# Design review: a nanobody against dephospho-CoA kinase

The surface this nanobody covers on dephospho-CoA kinase from Actinomycetota is largely helical. A hydrophobic pocket lies between helices, bordered by an arginine-rich rim, and a second patch mixes alanine and methionine with glutamates. In the starting design, CDR3 reaches the pocket, CDR1 lies along the rim, and all three CDRs share the second patch with framework residues.

Target sequence: MSRERRRIVAVGLTGGIGAGKSTALALFAELGALTLSADGLVHDLYSRSKVSGRVAAHFGPDVLDANGAIDRSRLAEMVRGQREELAWLEGLVHPLVARDIRGRLREAPGGTVVICEVPLLFEAGHEALFDLIVTVEAGADSRRRRSTHRFDLDQFSELEAMQASSETRVQRSDMAFFNDGDLDGLRGFVREVYDRATELLKEGR

Starting nanobody: QLQLVESGGGLVQAGGSMRLSCAASRNIDGFYVGWHRQAPGKQRELVAKIRDTSTEYADSVKGRFTISRDNTKNTVYLQMNSLKVEDTAVYYCAATIPVLPKSYWGQGTQVTVSS

A model of the two together, with the target as the first chain:
Amino acid sequence: MSRERRRIVAVGLTGGIGAGKSTALALFAELGALTLSADGLVHDLYSRSKVSGRVAAHFGPDVLDANGAIDRSRLAEMVRGQREELAWLEGLVHPLVARDIRGRLREAPGGTVVICEVPLLFEAGHEALFDLIVTVEAGADSRRRRSTHRFDLDQFSELEAMQASSETRVQRSDMAFFNDGDLDGLRGFVREVYDRATELLKEGR
Amino acid sequence: QLQLVESGGGLVQAGGSMRLSCAASRNIDGFYVGWHRQAPGKQRELVAKIRDTSTEYADSVKGRFTISRDNTKNTVYLQMNSLKVEDTAVYYCAATIPVLPKSYWGQGTQVTVSS
Repeated sequence: MSRERRRIVAVGLTGGIGAGKSTALALFAELGALTLSADGLVHDLYSRSKVSGRVAAHFGPDVLDANGAIDRSRLAEMVRGQREELAWLEGLVHPLVARDIRGRLREAPGGTVVICEVPLLFEAGHEALFDLIVTVEAGADSRRRRSTHRFDLDQFSELEAMQASSETRVQRSDMAFFNDGDLDGLRGFVREVYDRATELLKEGR
Repeated sequence: QLQLVESGGGLVQAGGSMRLSCAASRNIDGFYVGWHRQAPGKQRELVAKIRDTSTEYADSVKGRFTISRDNTKNTVYLQMNSLKVEDTAVYYCAATIPVLPKSYWGQGTQVTVSS
């Protein structure tokens, strides 16, 4: 009966902003999944002293405000038109987000299906963190109506500008659901994903 | 300080074409640049975006609109063909620095499509 067991199964949940990822997360939790969100991690990174130290070592101390935190407007000026500097910053931030997610996955109890919401999963190259990648999509008008109470319009627009298309996310995901408002449909999709993840837990590497 | 200035809007007959320009006051290489529109009584929506050579479009404009950039002029264009009355809106240019993130917006240009 001995085989190399998966300790956990990590599921990356992505999808258009406002497509229903929060509802999907709640449904996964009802089934017994551990749920995590990577939303806001980039902002949190810039507040960490190790990160601000690395950024200041590269760009100089003028990137810091009077409190020693990163001044994002000054950082924006330092990368504007400087392709290598933007690439350097991307090369710092994306791996640090991945490290945070991996740390959270390592803390999960053995035998757990973990659903991690990652709005920029493909854009940041985080695919390798997950055993299964799934996406929830909706039409643009539906996404905006669902999101107007959760995000200010600038935050919505920034995420929308950075996200790959719905078509690209569907093509690159293992499973996809188009959420046009039917909760029963979303519940069925969530069950299907959870069952798939549970089967992966039983399989060896 | 980065400024974006849209131009090229105006009145056009349905079925016609129009080209919008978004001139950046400073270099925006590596940024996501997008065209958004806001029709009367509706919320602002992204219609097209570009980063480097990668382009993406809203379903409602695919095949009719083309976004492009001229890095030598720090300008991004939106070519709008086969215009429909429902394309009537104020069109805004926005540039977003990834990984910050930080966005900059133009003041908008009116596009009116008459039947």

All structures and changes in binding described here are computed predictions, with no laboratory measurement behind them. Residues are numbered sequentially along each chain, without an antibody numbering scheme. Each mutant is made from the working design, meaning the best binder so far, and is compared with it.

## The CDR2 edge and the hydrophobic pocket

E56Y replaces the binder's Glu56, which rests against target Ala164 and Ser165 and hydrogen-bonds to the Ser165 backbone. The model reports essentially unaltered binding, and the edit is not kept. Tyr56 retains only the side contact with Ser165, while binder Glu45 gains a salt bridge to target Arg144 and binder Pro101 meets target His43. These gains may offset the lost hydrogen bond.

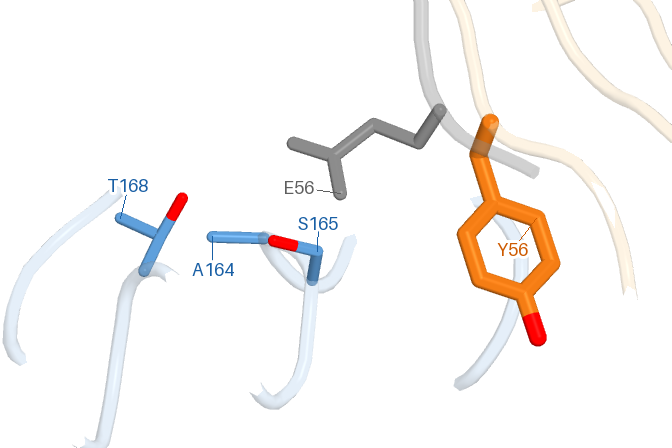
E56Y is shown with the old side chain in gray, the new one in orange, and target Ala164, Ser165 and Thr168 in blue. Here and below, any dashes link polar atoms that lie close in one sampled model; the text goes by what most predictions agree on, which may be fewer bonds.

V99N changes Val99 of CDR3, which nestles against target Leu89, Glu90 and Val93 and hydrogen-bonds through its backbone to target Tyr46. This mutant is predicted to bind far less tightly than the working design. No reliable complex emerges; a polar amide probably pays too much to shed its water in this largely hydrophobic pocket.

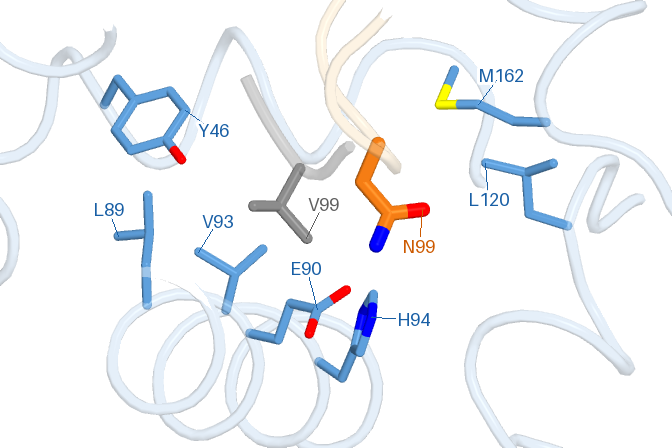
V99N is overlaid on the earlier pose, among target Tyr46, Leu89, Glu90 and Val93.

R26W/E56L/P98S touches all three CDRs. In the binder, Arg26 lies against the like-charged target Arg80, Glu56 bonds to target Ser165, and Pro98 contacts target Leu86. The edits make predicted binding far worse, and the binder's placement becomes uncertain. Losing proline's rigidity could loosen CDR3, but the three effects cannot be separated.

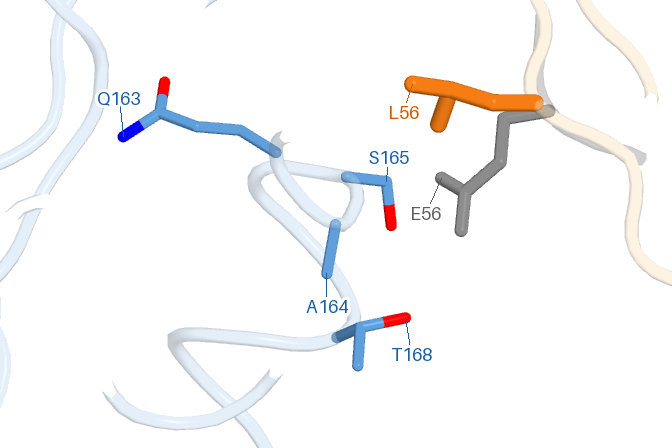
E56L is overlaid on the earlier pose, near target Gln163, Ala164 and Ser165.

V99Y puts an aromatic ring where the binder's valine meets target Leu89, Glu90 and Val93. I'd call it a predicted loser for binding. The model settles on no dependable arrangement, and a reasonable inference is that tyrosine is too large for the space valine fills.

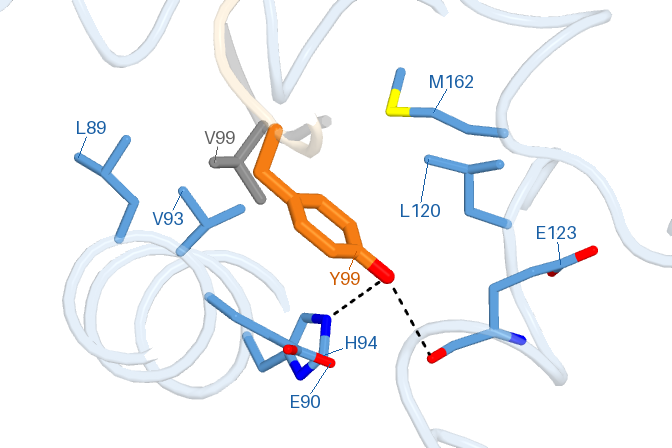
V99Y is shown with target Leu89, Val93, His94 and Leu120.

G30E/V99I adds an acid at binder Gly30, which only grazes target Arg83 and Leu86, and lengthens the same pocket valine by one carbon. With this pair, the modelled association seems to deteriorate, leaving no trustworthy contacts to inspect. A tight fit around valine would agree with the asparagine and tyrosine results, although the glutamate could also be responsible.

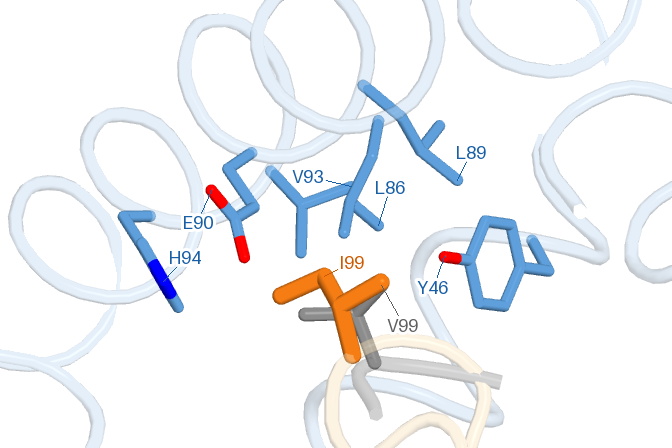
V99I is shown with target Tyr46, Leu86, Leu89 and Val93.

## The arginine rim and the methionine patch

F31L/Y32D/E56Y alters binder Phe31, which leans on target Arg80, binder Tyr32, which covers target Ala161 and Met162, and binder Glu56 beside target Ser165. The predicted effect on binding is a reduction, with no well-defined complex. Since E56Y alone is neutral, suspicion falls on the CDR1 edits, perhaps especially on placing a charge against a nonpolar patch.

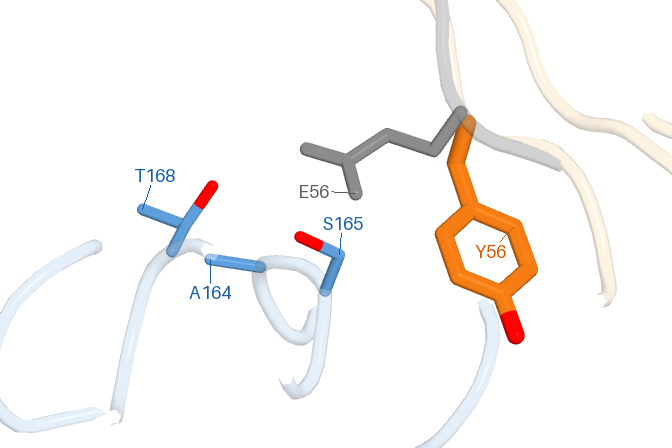
E56Y is overlaid on the earlier pose, beside target Ala164, Ser165 and Thr168.

T96W/I97W enlarges two CDR3 residues: Thr96, which touches target Met162, and Ile97, which touches target Ala76. The model reports severely impaired binding and cannot place the nanobody with confidence. Adjacent tryptophans are probably too bulky for a loop already lying close against the target.

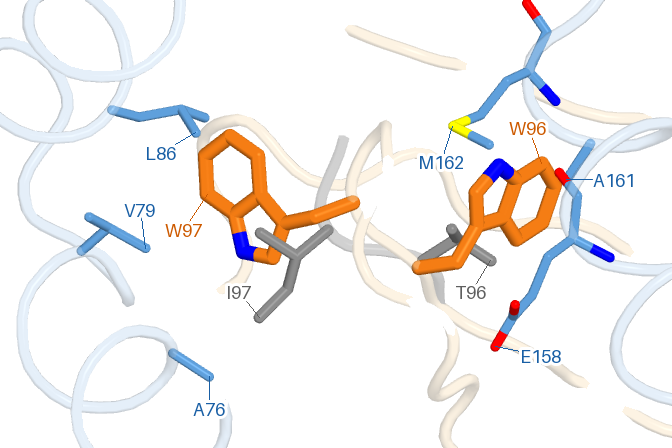
T96W/I97W is overlaid on the earlier pose, with target Ala76, Val79 and Met162.

D29M/G30R/F31R rewrites the part of CDR1 where Asp29 forms a salt bridge with target Arg83, Gly30 brushes that same arginine, and Phe31 meets target Arg80. The mutant is expected to bind much less tightly than the working design. Its contacts are unresolved, but removing an acid and bringing two arginines to a positive rim plausibly causes repulsion.

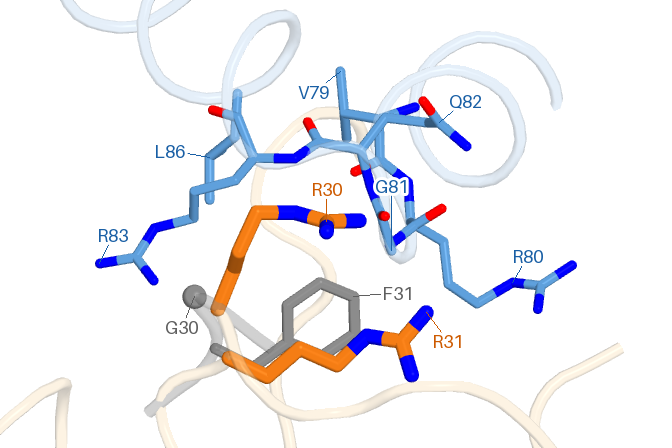
G30R/F31R is overlaid on the earlier pose, facing target Arg80, Gly81 and Arg83.

Y32D/R51K removes the binder's ring from target Ala161 and Met162 and swaps CDR2's Arg51, the salt-bridge partner of target Glu90, for lysine. Together they make computed binding far worse, and no credible pose results. Both mutants containing Y32D fare poorly, which suggests that aspartate suits this patch badly, though neither tests it alone.

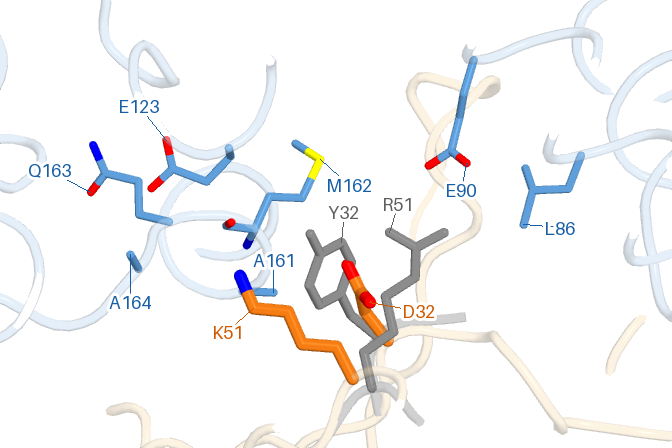
Y32D/R51K is overlaid on the earlier pose, with target Glu90, Ala161 and Met162.

S103R replaces CDR3's Ser103, which sits against target Glu158 and hydrogen-bonds to it. On the prediction, I'd call this a heavy loser for binding. An arginine might be expected to pair with the glutamate, yet no convincing complex forms. The position may simply lack room for a long side chain.

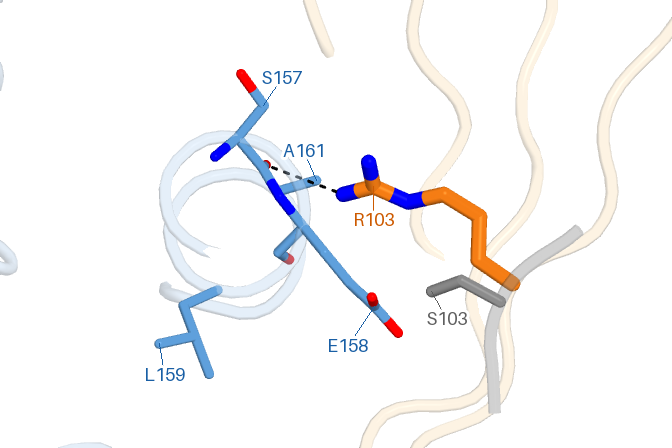
S103R is shown with target Ser157, Glu158 and Ala161.

R26L/Y32G removes the binder's positive charge next to target Arg80 and strips away the ring covering target Ala161 and Met162. With these edits, the modelled association seems to deteriorate sharply, and the pose is uncertain. Any relief of repulsion is probably outweighed by lost packing or a more flexible CDR1.

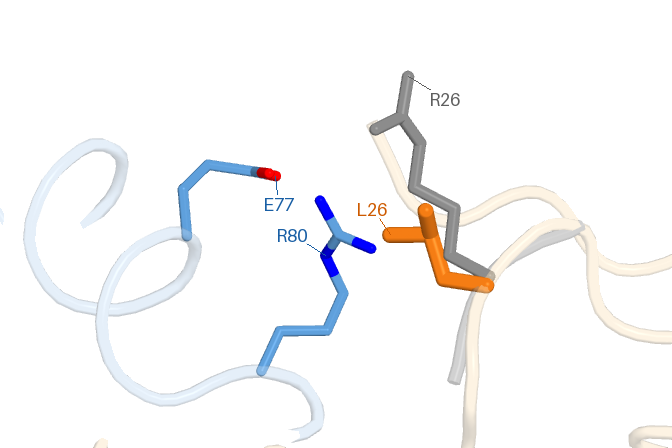
R26L is overlaid on the earlier pose, near target Glu77 and Arg80.

S103A deletes the hydroxyl through which binder Ser103 bonds to target Glu158. The predicted effect on binding is an improvement, and this mutant becomes the working design. Ala103 still touches Glu158, while framework Arg44 gains a salt bridge to target Glu160 and framework Leu46 shifts from that glutamate to target Ser165. Binder Asn27 and Tyr32 lose contact with target Gly81 and Met162, respectively. Taken with S103R, this suggests that small size matters more here than the hydrogen bond.

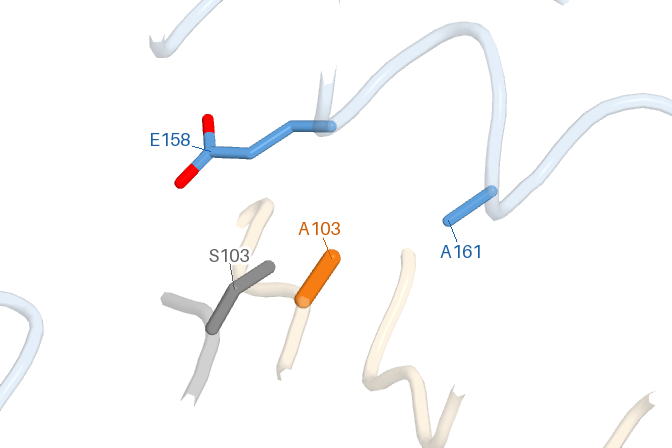
S103A is shown with target Glu158 and Ala161.

## The CDR3 flanks and neighboring loops

I97W/L100Y puts aromatics in place of binder Ile97, beside target Ala76, and binder Leu100, against target Leu75 and Ala76. The model reports greatly impaired binding, with no reliable placement. As with T96W/I97W, crowding against the target helix is a likely explanation.

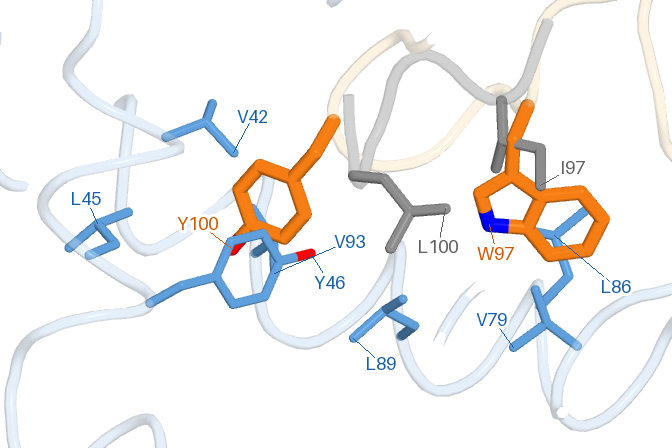
I97W/L100Y is overlaid on the earlier pose, among target Tyr46, Val79, Leu86 and Leu89.

R51Y/I97V/Y104S changes binder Arg51, which pairs with target Glu90 but also lies near the like-charged target Arg83. It also trims binder Ile97 and Tyr104, which contact target Ala76, the latter only faintly. The combination makes predicted binding far worse. Without a dependable structure, the lost salt bridge cannot be distinguished from reduced packing or weaker support for CDR3.

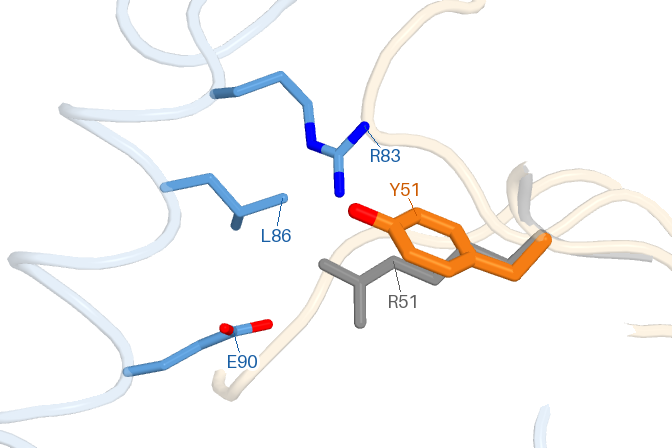
R51Y is overlaid on the earlier pose, with target Arg83, Leu86 and Glu90.

I28F/G30N edits two CDR1 residues: Ile28, which has no consistent target contact, and Gly30, which just reaches target Arg83 and Leu86. The pair makes predicted binding better, and both edits join S103A in the working design. Asn30 hydrogen-bonds to the backbone of target Val79 and Gly81 and fits against target Gly81, Arg83 and Leu86. Binder Asn27 gains a backbone hydrogen bond to target Arg80, and binder Asp29 trades its salt bridge with Arg83 for another. Asparagine seems the likelier contributor, but Phe28, still without a steady contact, could help shape the loop.

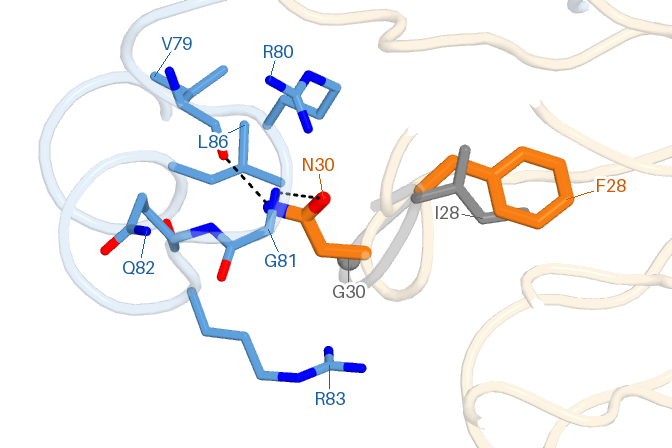
I28F/G30N is shown with target Val79, Gly81, Arg83 and Leu86.

L100I/K102E changes the branching of binder Leu100, against target Leu75 and Ala76, and reverses the charge of binder Lys102, which hydrogen-bonds to target Ser73. I'd call it a predicted loser by a wide margin. Ile100 keeps the leucine's contacts and adds target Arg72 and Leu89. Glu102 leaves Ser73, touches Ala76 and lies close to target Glu158, so repulsion is a plausible cause. CDR1 also loses contacts with target Arg83.

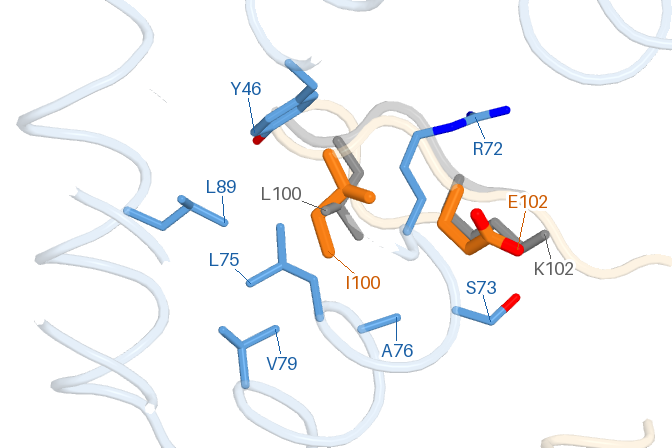
L100I/K102E is shown with target Arg72, Ser73, Leu75 and Ala76.

K102E alone replaces the binder lysine that bonds to target Ser73, leaving Leu100 in place. The modelled association again seems to deteriorate steeply, this time without a trustworthy pose. The charge reversal is therefore enough for a large predicted loss, probably because it sacrifices the hydrogen bond and brings an acid near target Glu158.

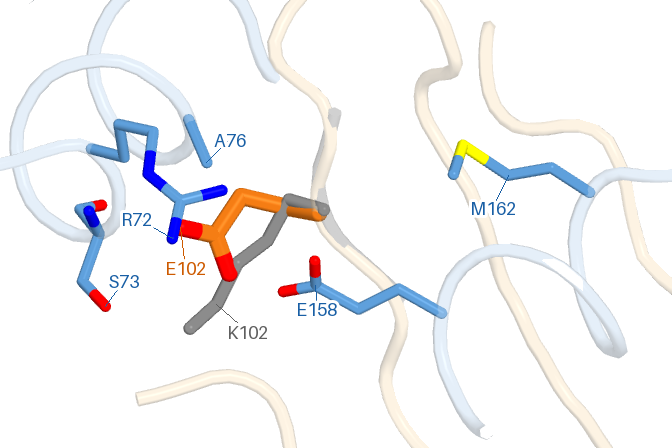
K102E is shown with target Ser73, Ala76 and Glu158.

R51K/P98I/L100I changes binder Arg51, paired with target Glu90; binder Pro98, now only skimming target Met162; and binder Leu100, against target Leu75 and Ala76. Judged against the working design, the predicted effect on binding is an improvement, and all three edits are kept. Ile98 reaches target Glu123 and Met162, Ile100 adds target Arg72, and binder Lys102 gains contact with Ala76. Lys51 has no steady partner. Better CDR3 packing may outweigh the lost salt bridge, although no single edit can be credited.

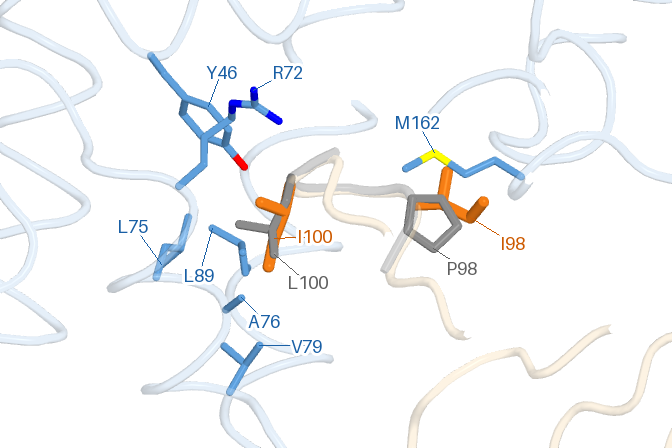
P98I/L100I is shown with target Arg72, Leu75, Ala76 and Met162.

## The whole interface

The best design overall carries I28F/G30N/R51K/P98I/L100I/S103A. It is predicted to bind far better than the starting nanobody, and its interface is modelled with confidence.

Final sequence: QLQLVESGGGLVQAGGSMRLSCAASRNFDNFYVGWHRQAPGKQRELVAKIKDTSTEYADSVKGRFTISRDNTKNTVYLQMNSLKVEDTAVYYCAATIIVIPKAYWGQGTQVTVSS

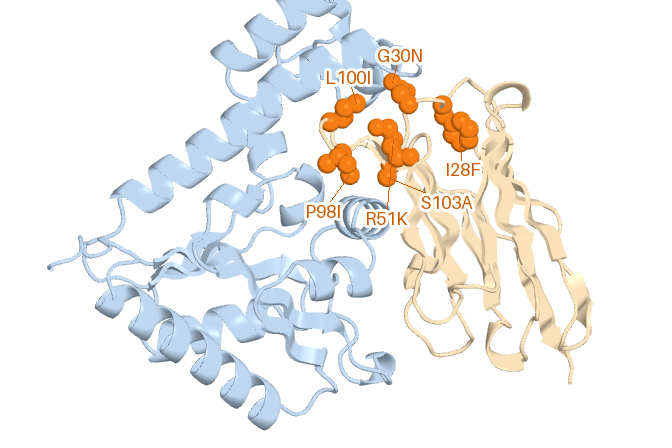
The final complex shows the target in pale blue and the binder in pale orange, with side chains that differ from the start as orange spheres.

The predictions favor a CDR3 built on medium-sized aliphatic side chains. Binder Val99 occupies the pocket at target Leu89 and Val93, flanked by binder Ile98 against target Met162 and binder Ile100 against target Leu75 and Ala76. Further along the loop, they favor Lys102 for its bond to target Ser73, and a small residue at 103, with alanine the best of those tried.

On the rim, the favored CDR1 has a neutral Asn30 bonding to the target backbone, tested only alongside Phe28. Binder Phe31 and Tyr32 are prudent to retain, though the evidence comes from combined edits. Binder Asp52 and Arg44 supply salt bridges to target Arg83 and Glu160, respectively, and binder Lys49 bonds to the target backbone from Ala161 to Gln163. Binder position 56 tolerates tyrosine, and the salt bridge from position 51 appears dispensable in the final setting.

The predictions argue against asparagine or tyrosine at binder position 99, an acid at 102 and arginine at 103. With less certainty about the individual edits, they also disfavor large aromatics at 96, 97 and 100, and added positive charge in CDR1 where it faces the target's arginines.